User: The target is the XdhC-CoxI domain-containing protein from Halanaerobiales.

Target sequence: MDREIVNKIKSYEGEGDYIALATVISAAGSSPRNIGAQMLVYPNGAISGTVGGGISEAETIEKAQELIKTGKNKKYFFDMSNQEVAKSGGVCGGQVAIFIETIKINN

Starting minibinder: KLFVETDDLEKAADEALEFAKKKENIFFIILKDKDGGTVDVHVSPVEDPGTLYVLFLQEKEGSAEPPEVKIEDLKATIEAYFN

Predicted structure:
């Protein structure tokens, strides 16, 4: 885990009951990349770190904000070879799996 | 404390188990290997009581799917990954 991410988790004192950590847990297709990349998502949609940018990152932020409301953990698949996703960014094909975990903030 | 950073696998597994018994929160293991690398283990609650997600993440490769593991099997699951 990136030391900056560890420090941000340890020092967080903001609003709400949860923050979220997104982790790229697999990448398949054209080439593996960003496996182990991590991004914190705060309740207001601010971030620390990245999961690789582009449309998958924006969707990850939205899904993380939803999970923050309930304290749940969930895996998401983004299929970059899918025509909808490919049309949006012109990115290379492949699949990326991102696991989003909520972290309960102790008050 | 949400983190343990150690080179002692048994200590890490014991701390994860004790944390999981007492709190409904994620716990992070940063396990140092002898070659200077690290393996991250995330232990996350699921909705089913007594069940946890366990994510194993090495620097270059991630886990395909975090298994759902019963709390009584948590220690053995962590230890088996590294053997």
């Amino acid at each position: 885990m990136d030391r900056e991410i560890v420090n941000k988790i340890k020092s967080y004192e903001g609003e709400g009951d949860y923050i979220a950590l997104a982790t790229v847990i697999s990448a398949a297709g054209s080439s593996p990349r960003n496996i182990g990349a991590q991004m914190l998502v705060y309740p207001n949609g601010a971030i620390s770190g990245t999961v690789g940018g582009g449309i998958s990152e924006a969707e990850t932020i939205e899904k993380a904000q939803e999970l923050i409301k309930t304290g749940k953990n969930k895996k998401y698949f983004f299929d970059m070879s899918n025509q909808e996703v490919a049309k949006s960014g012109g990115v290379c094909g492949g699949q990326v799996a991102i696991f989003i975990e909520t972290i309960k903030i102790n008050n | 404390k949400l983190f343990v950073e150690t080179d002692d696998l048994e200590k890490a597994a014991d701390e994860a188990l004790e944390f999981a018994k007492k709190k409904e929160n994620i716990f992070f293991i940063i396990l140092k290997d002898k070659d200077g690398g690290t393996v991250d283990v995330h232990v996350s609650p699921v909705e089913d009581p007594g069940t946890l997600y366990v994510l194993f993440l090495q620097e270059k490769e991630g886990s395909a799917e975090p298994p759902e593991v019963k709390i009584e099997d948590l220690k053995a699951t962590i230890e088996a990954y590294f053997n």

Model: All structures and binding outcomes here are computed predictions, not measurements.

User: What does the binder mutation P67L do?

Model: Predicted affinity increases, and this design becomes the template. Neither residue keeps a contact with the target from this spot in strand 5. Nearby, though, binder A64 now lies against target I25 and forms a backbone hydrogen bond with it, while binder S44 gains a hydrogen bond to target N73. Proline restricts the backbone, so removing it may let the strand settle against the target.

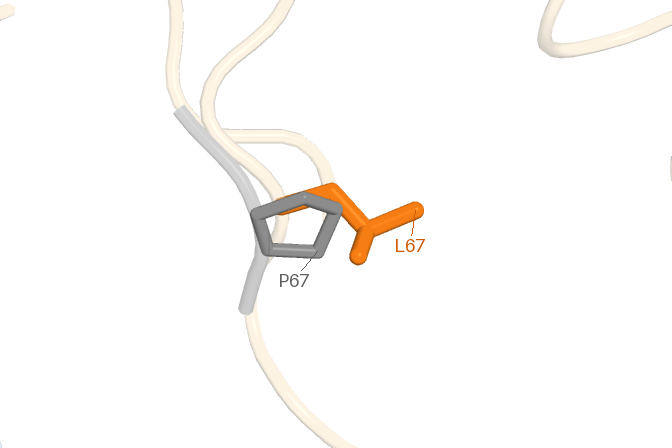
P67L, with no target residue close enough to draw; close-ups show the old side chain in gray, the new in orange and target residues in blue. Here and below, any dashes link polar atoms that lie close in one sampled model; the text goes by what most predictions agree on, which may be fewer bonds.

User: What about F28Y, in strand 2?

Model: The binder is less likely to bind, by the model, so F28 stays. Phenylalanine nestles among target M1, I9, L21 and I103, whereas tyrosine loses I9. Its hydroxyl probably suits this nonpolar patch poorly.

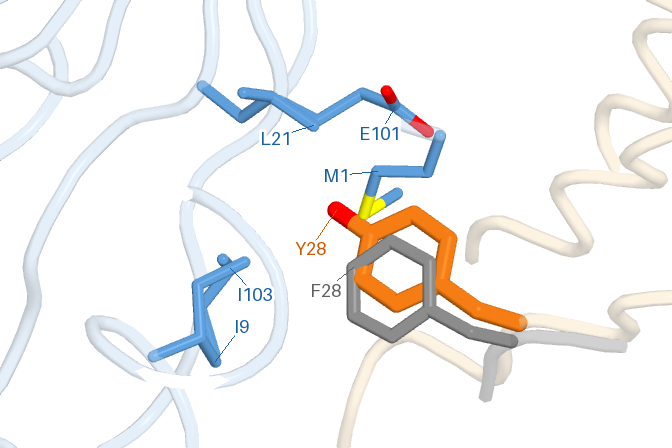
F28Y with target M1, I9, L21, E101 and I103.

User: And I29V, next door?

Model: Predicted affinity is about the same, and the template stands. Neither side chain engages the target, so trimming a methyl group has little apparent effect.

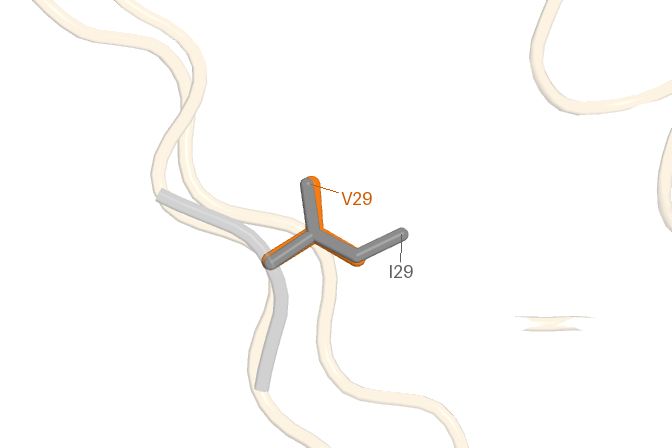
I29V, with no target residue near enough to show.

User: How does S44T fare in strand 3?

Model: The model sees little difference, so serine remains. Serine hydrogen-bonds to target N73, while threonine bonds to target E101 instead. One small hydroxyl-bearing residue seems able to stand in for the other.

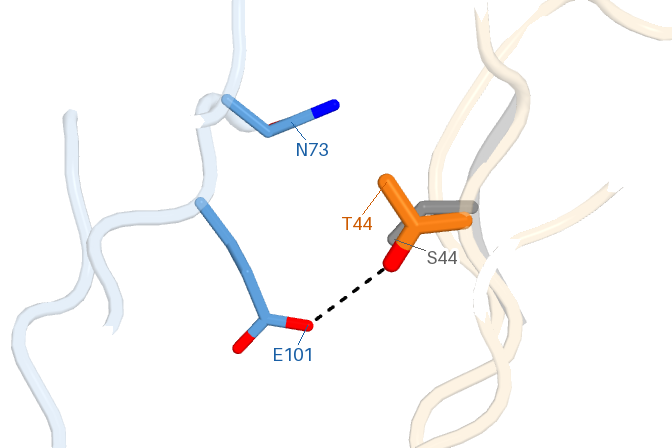
S44T beside target N73 and E101.

User: What happens with K1N?

Model: The design is more likely to bind, by the model, and becomes the template. The mutation removes a positive charge from the binder's first residue, but neither side chain has a lasting hold on the target. The contacts leave this gain unexplained.

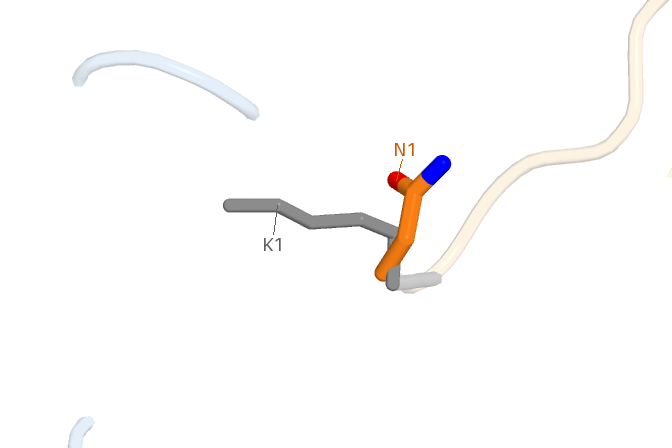
K1N, with no target residue within drawing range.

User: What does E79L do in helix 2?

Model: Predicted affinity decreases sharply, so E79 is kept. Neither residue engages the target, yet binder N25 loses its hydrogen bond to target K104, and binder F28 and H42 part from target I9 and M1, respectively. A new bond from binder N1 to K104 does not compensate. Replacing a charge with a greasy side chain may disturb the binder's fold or placement.

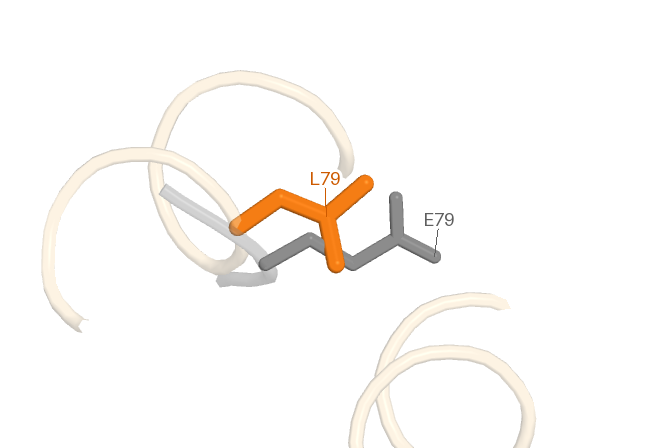
E79L, with no target residue close enough to appear.

User: And P66L, back in strand 5?

Model: Predicted affinity increases, and the mutation joins the template. Proline touches target F99, while leucine reaches both F99 and I25, and binder L55 gains contact with target T23. The added nonpolar contact appears to outweigh the loss of the S44 and A64 hydrogen bonds from the first step, and of a salt bridge between binder E65 and target K75.

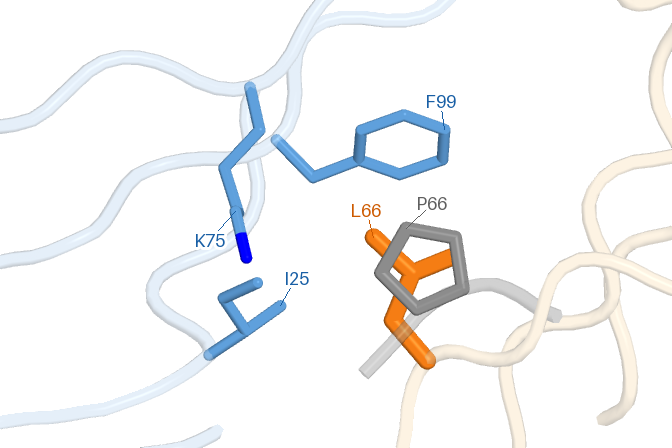
P66L with target I25, K75 and F99.

User: How about F3L, in strand 1?

Model: By the model, binding becomes less likely, so F3 is retained. Its ring spans V6, I9 and K10 on a target helix, whereas leucine reaches only V6. The salt bridge from binder E5 to target K10 also disappears. Leucine is hydrophobic too, but seems too small to cover this surface.

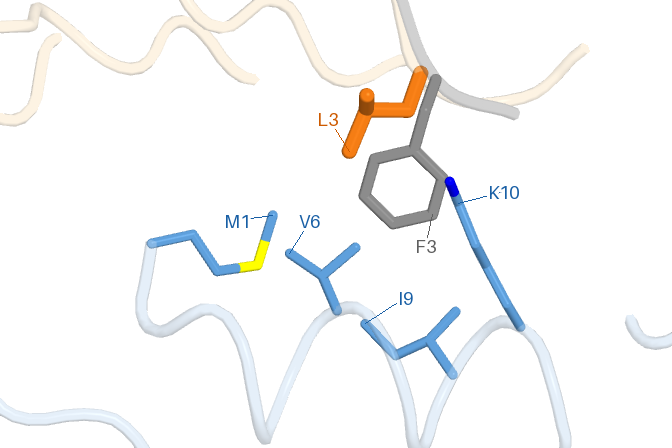
F3L alongside target M1, V6, I9 and K10.

User: What comes of E59S?

Model: Predicted affinity hardly moves, and the template is unchanged. This loop glutamate only grazes target M1, D2, I35 and G36, and serine makes no persistent contact. Such glancing contacts apparently contribute little.

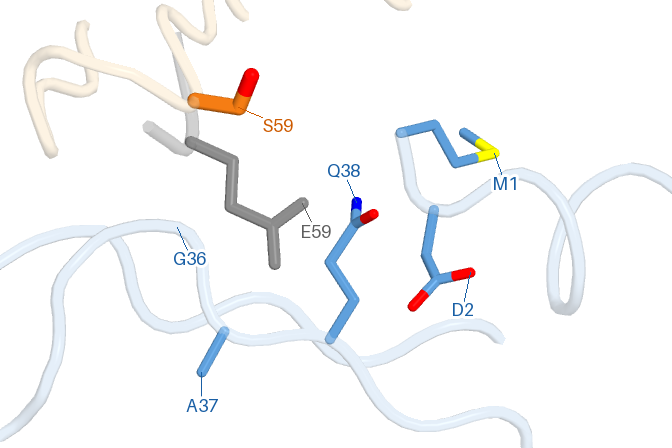
E59S near target M1, D2, G36, A37 and Q38.

User: What if the next step is L66K?

Model: Predicted affinity decreases, so leucine stays. Lysine still rests against target F99 but loses I25. Its charged tip also comes near target K75, which may make it a poor substitute for a branched, nonpolar side chain.

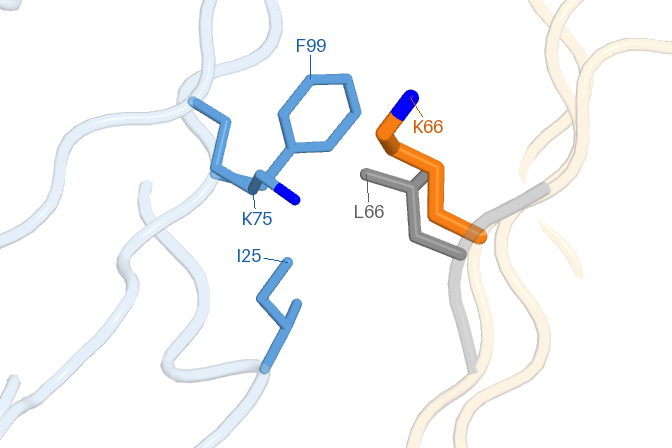
L66K with target I25, K75 and F99.

User: And F28D?

Model: The design is much less likely to bind, by the model, and is set aside. Aspartate keeps target M1 but gives up I9, L21 and I103. A short, charged side chain cannot fill this hydrophobic patch and is probably costly to bury. Together with F28Y, this suggests a preference for a large, wholly nonpolar residue.

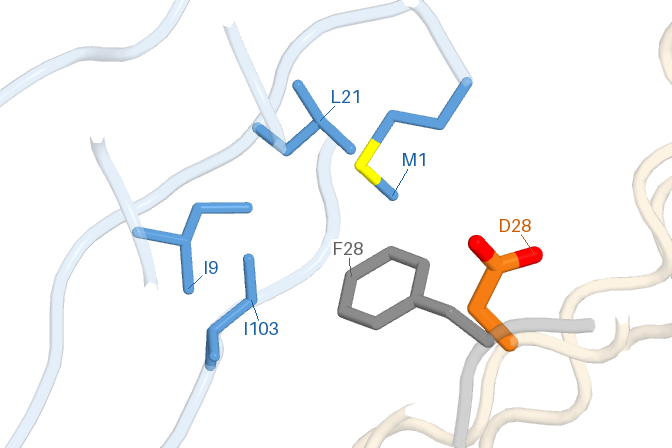
F28D with target M1, I9, L21 and I103.

User: What does L66Q give?

Model: There is a large decrease in predicted affinity, so L66 remains. Glutamine hydrogen-bonds to target K75 but leaves both I25 and F99, and several distant contacts loosen. The new bond seems a poor trade for nonpolar contact: leucine, which covers both residues, beats proline, lysine and glutamine.

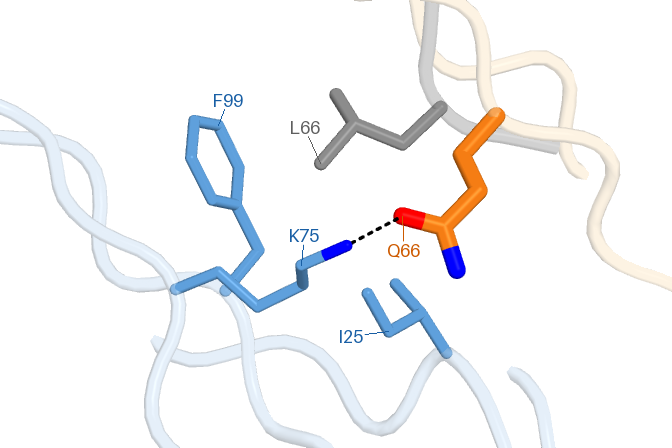
L66Q with target I25, K75 and F99.

User: How does the loop mutation N25Q turn out?

Model: The model rates it less likely to bind, and N25 is kept. Both amides lean on target K104 and hydrogen-bond to its backbone, so the local contacts don't explain the decline. Binder F28 does lose target I9, hinting that the longer side chain shifts the binder.

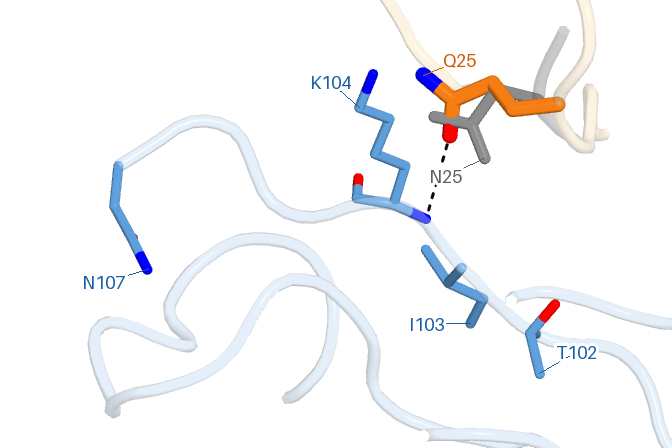
N25Q beside target T102, I103, K104 and N107.

User: What about S44L?

Model: Predicted affinity decreases, leaving the template as it is. Serine now only brushes target N73, F99 and E101, while leucine presses against them. Meanwhile, binder F28 loses target I9 and binder L55 loses target T23. Since threonine is tolerated, leucine's bulk in this partly polar spot may be prying other contacts apart.

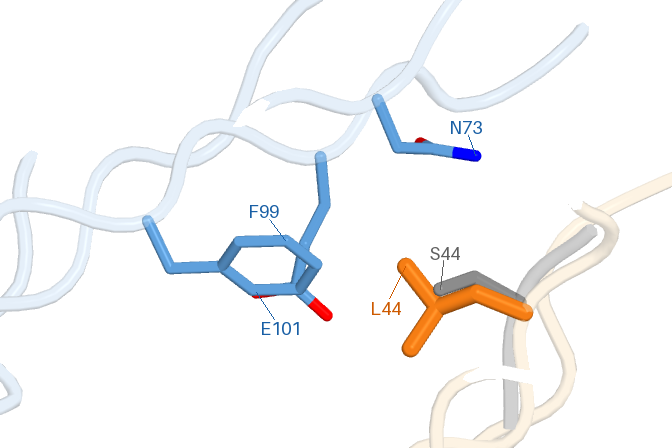
S44L with target N73, F99 and E101.

User: And D40E, in the same strand?

Model: Binding is about as likely as before, by the model, so D40 stays. Both acids touch target M1 and hydrogen-bond to its backbone. Glutamate adds a hydrogen bond to target Q38, but binder H42 loses its contact with M1, and no net benefit emerges.

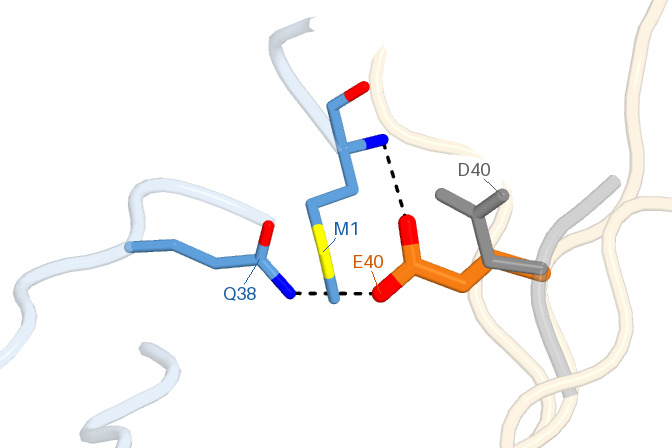
D40E beside target M1 and Q38.

User: What does Y53I do in strand 4?

Model: Predicted affinity decreases steeply, and the mutation is dropped. Tyrosine lies against target N73 and F99, while isoleucine keeps only F99. The salt bridge from binder E5 to target K10 goes too, and new contacts around target T102 and K104 do not make up for the losses. The long aromatic side chain probably spans this site in a way isoleucine cannot.

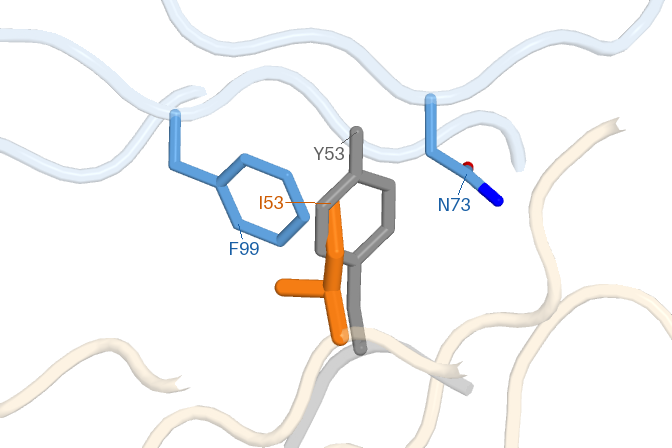
Y53I with target N73 and F99.

User: Which design is best overall?

Model: The template carrying K1N+P66L+P67L is far more likely to bind than the starting design, by the model, and its interface is predicted with confidence.

Final sequence: NLFVETDDLEKAADEALEFAKKKENIFFIILKDKDGGTVDVHVSPVEDPGTLYVLFLQEKEGSAELLEVKIEDLKATIEAYFN

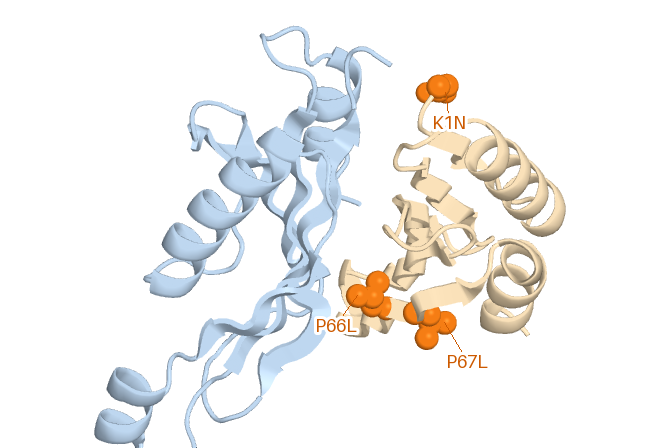
The final complex, with the target in pale blue, the binder in pale orange and side chains that differ from the start as orange spheres.

User: What does this target want from a binder?

Model: The predictions favor well-fitted nonpolar and aromatic side chains: phenylalanine at binder position 3 against target V6, I9 and K10, phenylalanine at 28 among target M1, I9, L21 and I103, tyrosine at 53 across target N73 and F99, and leucine at 66 over target I25 and F99.

Around these, the model prefers asparagine to glutamine at binder position 25, accepts either acid at 40, and tolerates serine or threonine at 44. Binder E5, H42 and E47 make polar contacts with target R3 and K10, E101, and K72, respectively, though no step tests them. Away from direct contact, it favors N1, L67 and E79.

The predictions argue against shrinking the aromatic residues, putting polar or charged groups at 28 or 66, and adding leucine's bulk at 44. An extra hydrogen bond or contact offers little predicted benefit when it comes at the expense of the hydrophobic fit.